# Nanobody substitutions against a DUF7455 domain

The target is a DUF7455 domain-containing protein from an Actinomycetota bacterium.

Target sequence: MQEVTETEQEVTASSSQTAPLTAGDRCDSCGAQAYVRATLVFGELLFCLHHATLNKEALAANTLHWHDESDKLLAR

Starting nanobody, numbered sequentially along the chain: QVQLQESGGGLVQAGGSLRLSCVASGRTISDNIMVWFRQAPGKERKFVAAINSGGTAYAESVKGRFTISRDNAKNTVHLQMNSLKPEDTAVYYCHSRDLYTYAMYWGKGTQVTVSS

Predicted starting complex, target first:
Amino acid sequence: MQEVTETEQEVTASSSQTAPLTAGDRCDSCGAQAYVRATLVFGELLFCLHHATLNKEALAANTLHWHDESDKLLAR
Amino acid sequence: QVQLQESGGGLVQAGGSLRLSCVASGRTISDNIMVWFRQAPGKERKFVAAINSGGTAYAESVKGRFTISRDNAKNTVHLQMNSLKPEDTAVYYCHSRDLYTYAMYWGKGTQVTVSS
Repeated sequence: MQEVTETEQEVTASSSQTAPLTAGDRCDSCGAQAYVRATLVFGELLFCLHHATLNKEALAANTLHWHDESDKLLAR
Repeated sequence: QVQLQESGGGLVQAGGSLRLSCVASGRTISDNIMVWFRQAPGKERKFVAAINSGGTAYAESVKGRFTISRDNAKNTVHLQMNSLKPEDTAVYYCHSRDLYTYAMYWGKGTQVTVSS
């Protein structure tokens, strides 16, 4: 065994890590529209920009991918 | 459809312990992510801990002091809070999200007050 052996890769969170967020996606903290998806090993959390900012550092050690669409707010 | 009810909050001296419970009714929570948030007076709601069948995550400020666990037989999530500090004073909210249906549920919150 000379290389990392992957078990059969089901779709990991990677195919959904960058999926667009819509108005139907709600912040797990407060229920407002989510603009950020934090992908964890075991799932994901969704945040509005405010709660994303508050929780980014606290979640950093657990986050595989941080998908941020806050540009939609700023570019308007 | 899921209903969440928190309990176990109260007044405790600094250094003490409390165990919060969040009982889910309606459907099993085994396929959900379960999350504790807290909101201190005059502050915003912040992440505390999360659990599902694949693992747990903790905010840095509570790591080593709080333990999240799940009791599948009772469809309940617990937050064991040890070495409590006044800065842990907050309303603690239980949250559930079904990863397949996208349905979201919140409890009403339970007050934890840590006096010095």

Every structure and effect on binding described here comes from computation, not experiment.

## 1. Positions 33, 54 and 59

Combining p.Ile33Tyr in CDR1 with p.Gly54Leu and p.Ala59Pro in CDR2 ranks lower than the starting design, which remains the reference. Originally, Ile33 rests against target Phe42 and Leu45, while Gly54 and Ala59 only graze target Phe42 and Ala58, respectively. The mutant has no reliable pose, and no single substitution can be blamed.

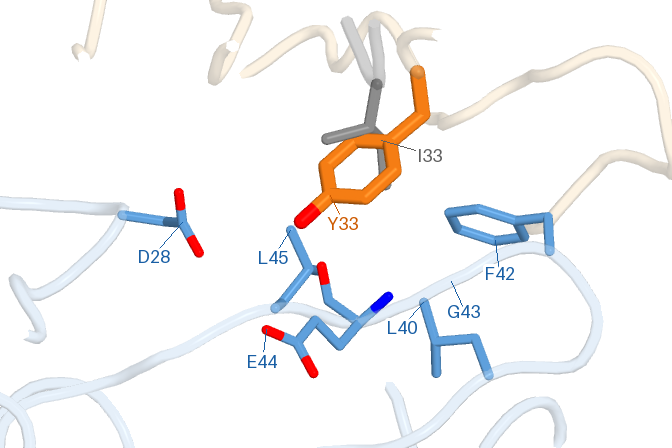
The p.Ile33Tyr site near target Phe42 and Leu45, with the old side chain gray, the new one orange and target residues blue. Each close-up shows one of several predicted models, with close polar atoms joined by dashes; the description keeps to bonds found in a majority of the models.

## 2. Position 52

With p.Asn52Trp in CDR2, computed binding goes down. Asn52 lies against target Phe42 and hydrogen-bonds to its backbone. The mutant cannot be placed with confidence, but the bulky indole probably cannot reproduce that close polar fit.

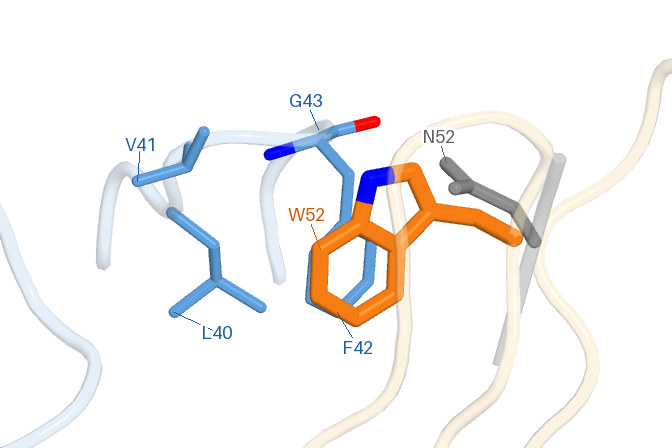
The p.Asn52Trp mutant laid onto the reference pose, near target Val41, Phe42 and Gly43.

## 3. Position 51

The CDR2 mutant p.Ile51Met ranks higher and becomes the reference. Ile51 has no steady target contact, and methionine only brushes target Phe42. Elsewhere, binder Tyr102 gains a hydrogen bond to target Glu44 and contact with Leu46, while binder Ala50 eases away from Phe42. The flexible, unbranched side chain may help indirectly, by letting the binder settle differently.

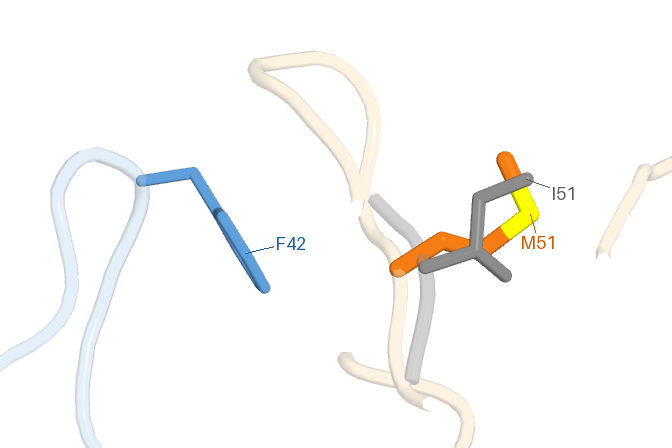
The p.Ile51Met site beside target Phe42.

## 4. Position 28

Computed binding goes up with p.Thr28Ser in CDR1, and the substitution is kept. Neither residue touches the target steadily, so the contacts do not explain the gain.

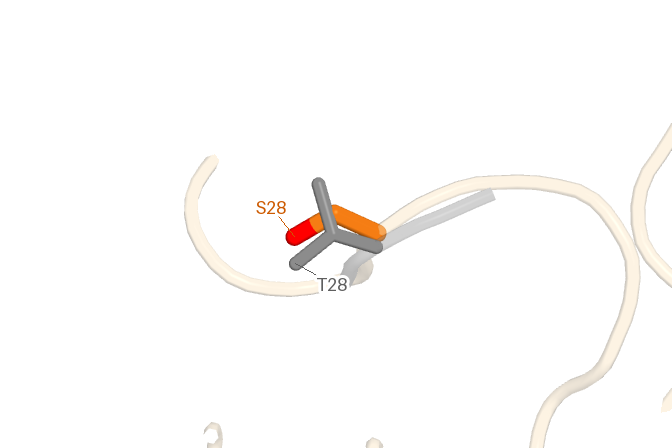
The p.Thr28Ser site, with no target residue close enough to draw.

## 5. Positions 33, 52 and 102

A mutant carrying p.Ile33Gly, p.Asn52Gly and, in CDR3, p.Tyr102Ala ranks lower. Position 33 loses contact with target Phe42, and position 52 its hydrogen bond to that residue's backbone. Ala102 merely skims target Gly24, giving up tyrosine's hold on Glu44 and Leu46. Binder Val35 now meets target Phe42 and Leu45, but this apparently cannot make up for three trimmed side chains.

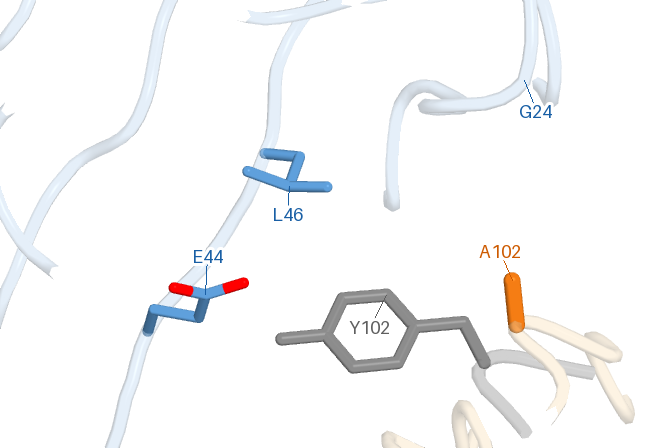
The p.Tyr102Ala site with target Gly24, Glu44 and Leu46.

## 6. Positions 50, 52 and 104

Together, p.Ala50Val, p.Asn52Trp and p.Met104Pro send computed binding far down. In the reference, Ala50 and Asn52 sit by target Phe42, and Met104 of CDR3 covers the target loop at Arg26, Cys27 and Asp28. No trustworthy pose emerges. Trp52 is already unfavorable alone; proline's short, rigid ring may add to the cost.

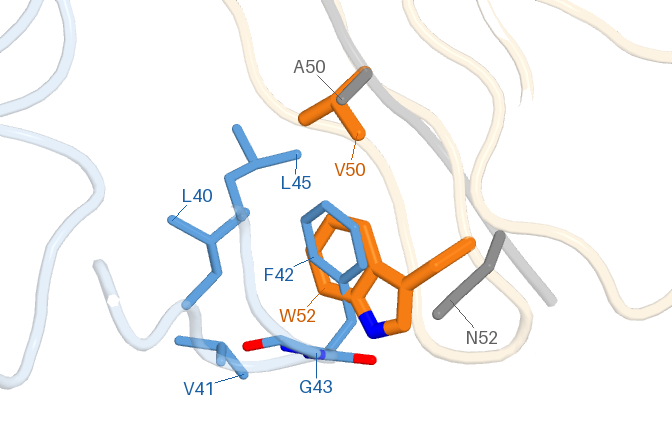
The p.Asn52Trp and p.Ala50Val sites laid onto the reference pose, near target Leu40, Phe42 and Leu45.

## 7. Positions 33, 56 and 99

The combination of p.Ile33Leu, p.Thr56Ile in CDR2 and p.Leu99Thr in CDR3 ranks higher, and all three enter the reference. Leu33 trades isoleucine's firm contact with target Phe42 for light touches on Asp28, Phe42, Glu44 and Leu45. Position 56 grazes Phe42 before and after, and position 99 has no steady partner. These small shifts do not reveal which substitution helps.

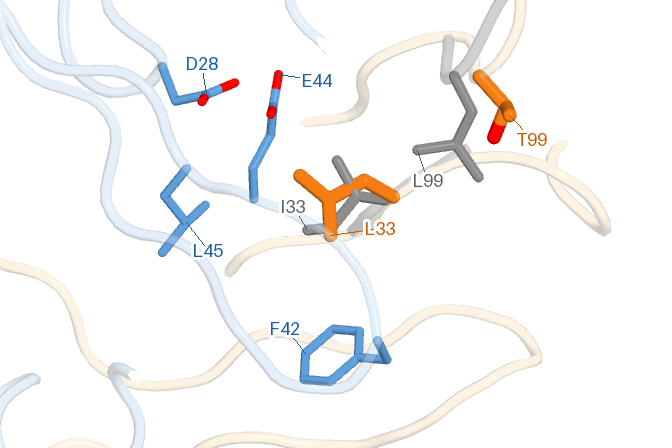
The p.Ile33Leu and p.Leu99Thr sites with target Asp28, Phe42, Glu44 and Leu45.

## 8. Position 50

On its own, p.Ala50Leu in CDR2 ranks lower. Where alanine just reaches target Phe42, leucine presses against Leu40, Phe42 and Leu45. However, the binder's framework Phe47 loses its packing against target Leu45 and Asn55. The larger side chain appears to gain hydrophobic contact at a neighbor's expense.

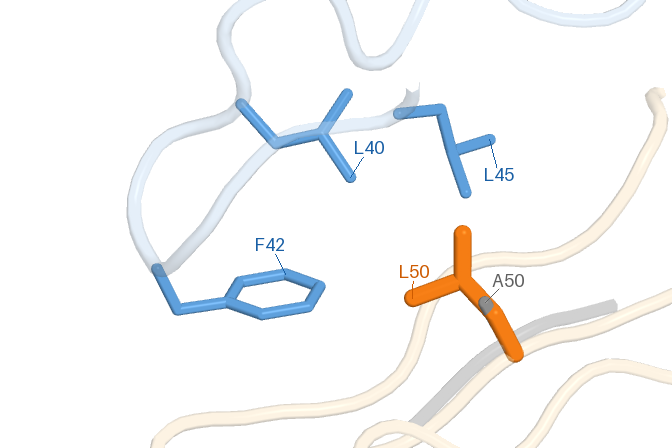
The p.Ala50Leu site with target Leu40, Phe42 and Leu45.

## 9. Positions 33, 52 and 56

Computed binding goes down when p.Asn52Arg accompanies the reversions p.Leu33Ile and p.Ile56Thr. Ile33 again lies against target Phe42 and Leu45, Arg52 retains the hydrogen bond to the Phe42 backbone, and Thr56 lightly touches Phe42 and Asn62. Farther away, framework Trp106 loses packing against target Ser29 and Cys30. That loss may matter, but cannot be traced to one substitution.

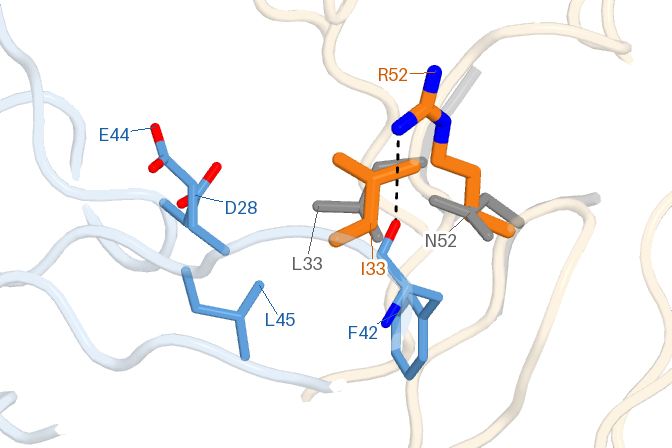
The p.Leu33Ile and p.Asn52Arg sites with target Asp28, Phe42, Glu44 and Leu45.

## 10. Position 50 again

The p.Ala50Gly mutant ranks far lower. Glycine, like alanine, makes only marginal contact with target Phe42. Binder Leu33 closes in on Phe42, and binder Phe47 loses packing against target Asn55. These shifts hardly explain so large a drop. Since leucine also fares worse, alanine's methyl group may be the size that supports this surface without crowding it.

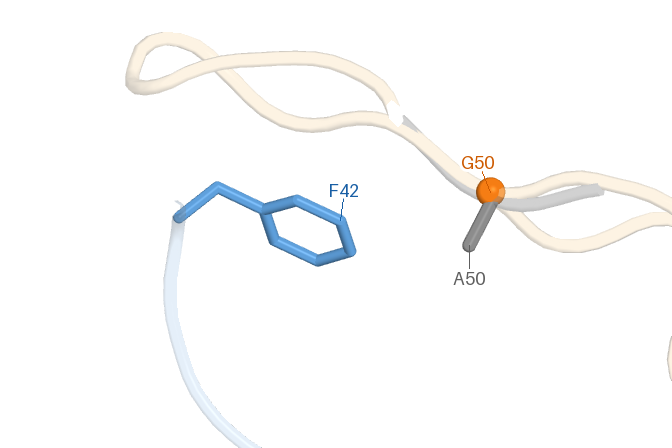
The p.Ala50Gly site beside target Phe42.

## 11. Position 97

With p.Arg97Met in CDR3, computed binding goes down sharply. Arg97 lies along target Asp28, forms a salt bridge with it and hydrogen-bonds to the backbone of target Glu44. The mutant's pose is uncertain. Methionine offers neither the charge nor the hydrogen-bond donors, so it probably breaks a link between two parts of the target surface.

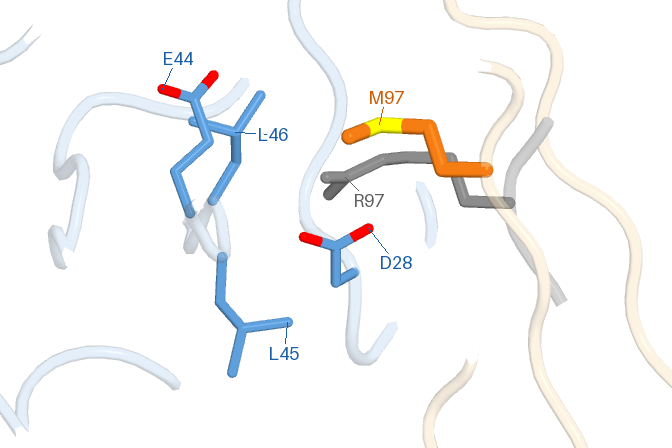
The p.Arg97Met site with target Asp28, Glu44, Leu45 and Leu46.

## 12. Positions 55, 56 and 102

Introducing p.Gly55Glu, p.Ile56Thr and p.Tyr102Gly gives a mutant that ranks much lower. Glu55 leans on target Phe42, which Thr56 still only brushes. Gly102 gives up the hydrogen bond to target Glu44 and the contact with Leu46, and binder Arg97 loses packing against target Asp28. A weakened CDR3 is a plausible cause, although the tyrosine's removal is not tested alone.

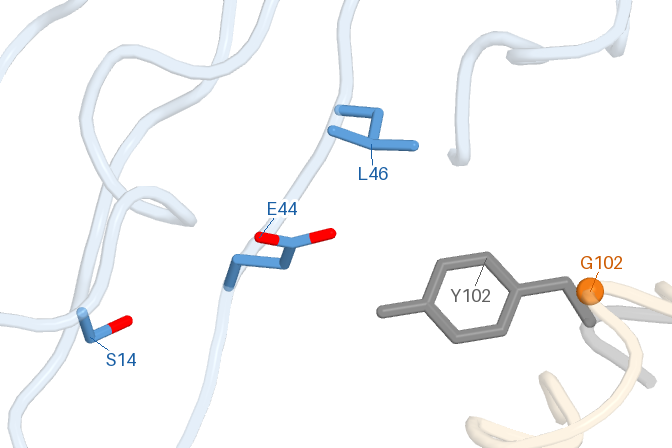
The p.Tyr102Gly site with target Ser14, Glu44 and Leu46.

## 13. Position 59

The p.Ala59Trp mutant ranks higher and takes over as the reference. Alanine scarcely reaches Ala58 on a target helix, whereas tryptophan rests against it. The broad indole probably covers this small nonpolar side chain well enough to outweigh the packing lost between binder Phe47 and target Asn55.

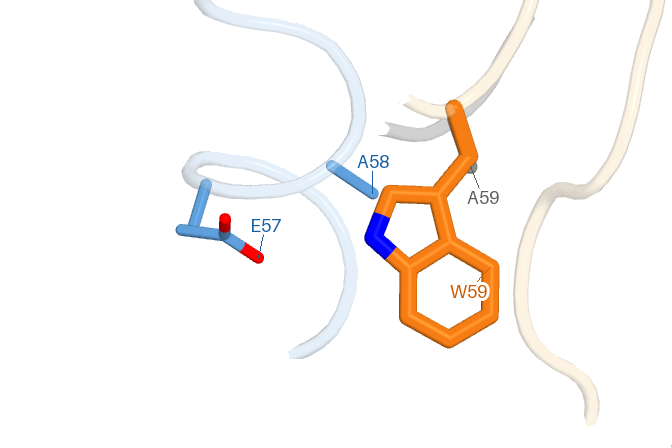
The p.Ala59Trp site with target Glu57 and Ala58.

## 14. Position 55

Computed binding goes down with p.Gly55Arg in CDR2. Glycine only skims target Phe42, while arginine lies against it and hydrogen-bonds to the backbone of target Val41. Binder Leu33 and Ala50 also gain contact with Phe42. These gains do not explain the decline; the loop may need a backbone shape that glycine adopts most easily.

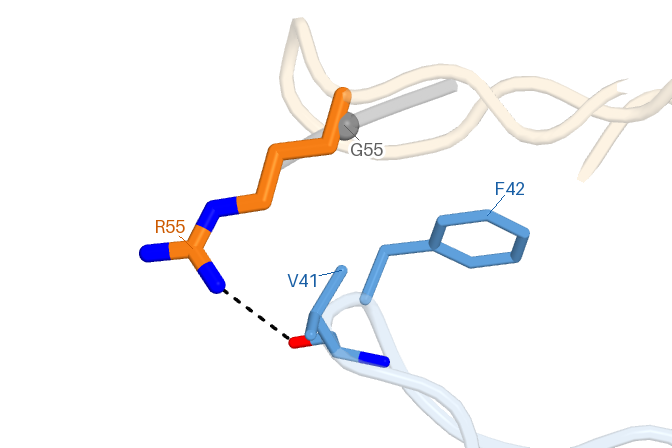
The p.Gly55Arg site with target Val41 and Phe42.

## 15. Position 58

The CDR2 substitution p.Tyr58Phe leaves computed binding essentially unchanged, and the reference keeps tyrosine. Both residues hydrogen-bond to target Asn62 through their own backbone, which suggests why the hydroxyl is dispensable.

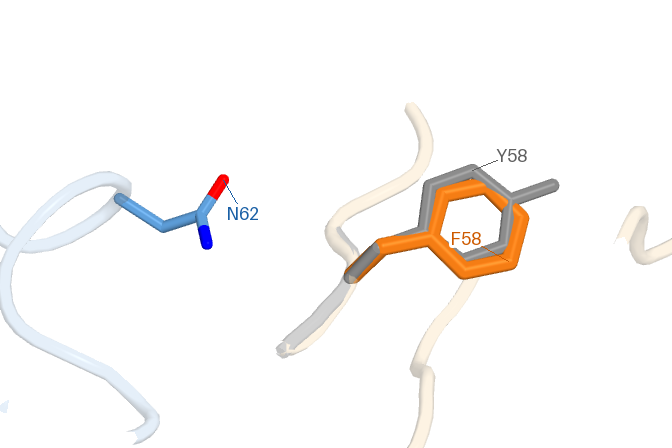
The p.Tyr58Phe site beside target Asn62.

## 16. Position 33

Alone, p.Leu33His ranks far lower. Leucine's light contacts with target Asp28, Phe42, Glu44 and Leu45 give way to histidine resting against Gly43. A flat, polar ring seems a poor match for a site bordered by the hydrophobic Phe42 and Leu45.

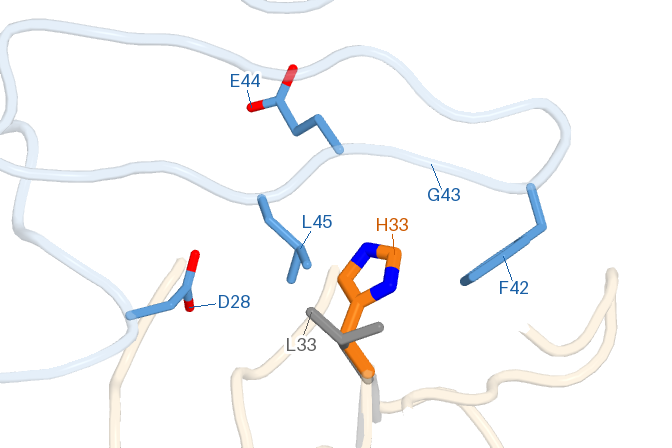
The p.Leu33His site with target Asp28, Phe42, Gly43, Glu44 and Leu45.

## 17. Positions 51, 57 and 104

With p.Met51Leu, p.Ala57His and p.Met104Lys, computed binding goes down steeply. In the reference, Met51 grazes target Phe42, Ala57 nestles against Phe42 and Asn62, and Met104 covers target Arg26 to Asp28. The mutant has no dependable pose. Histidine may crowd its site and lysine may be repelled by Arg26, but their effects cannot be separated.

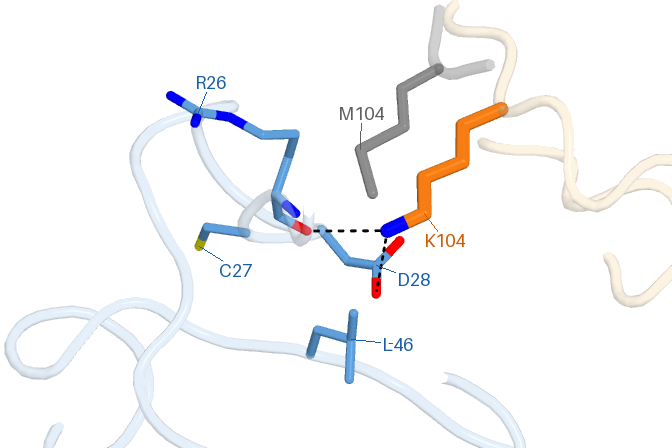
The p.Met104Lys site with target Arg26, Cys27, Asp28 and Leu46.

## What the target wants from a binder

The best design is mutant 13, carrying p.Thr28Ser, p.Ile33Leu, p.Ile51Met, p.Thr56Ile, p.Ala59Trp and p.Leu99Thr. It ranks far higher than the start, and its interface is predicted with confidence.

Final sequence: QVQLQESGGGLVQAGGSLRLSCVASGRSISDNLMVWFRQAPGKERKFVAAMNSGGIAYWESVKGRFTISRDNAKNTVHLQMNSLKPEDTAVYYCHSRDTYTYAMYWGKGTQVTVSS

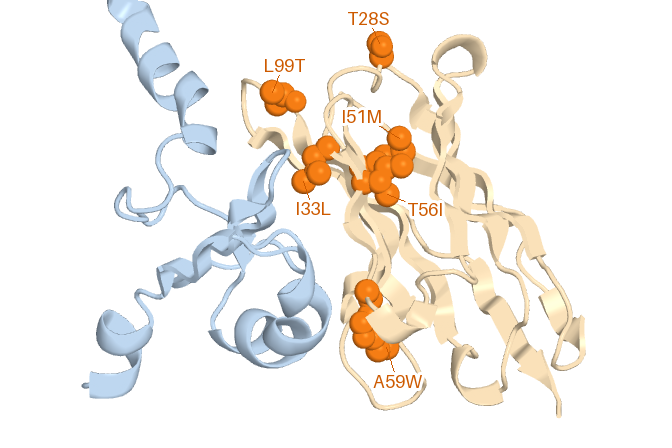
The whole final complex, with the target pale blue, the binder pale orange and side chains that differ from the start as orange spheres.

At the target loop from Arg26 to Gly31, the predictions favor a positive, hydrogen-bonding Arg97 opposite Asp28, supported by binder His95. Binder Phe37, Met104 and Trp106 provide large nonpolar surfaces against this loop. Nearby, binder Tyr102 supplies a ring and a hydrogen bond for target Leu46 and Glu44.

Around target Phe42, they favor a modest fit: aliphatic Leu33, small Ala50 and Ala57, flexible Met51, compact polar Asn52 and Gly55. Along the target helices, they favor Trp59 against Ala58, while framework Phe47 meets target Asn55 and Leu59. Binder position 58 accepts tyrosine or phenylalanine.

The predictions disfavor methionine in place of Arg97, histidine at 33, leucine or glycine at 50, tryptophan at 52 and arginine at 55. Replacing Tyr102, Met104 or Ala57 also looks risky, though that evidence comes only from combined mutants. Extra contact with target Phe42 is not in itself a sign of better predicted binding.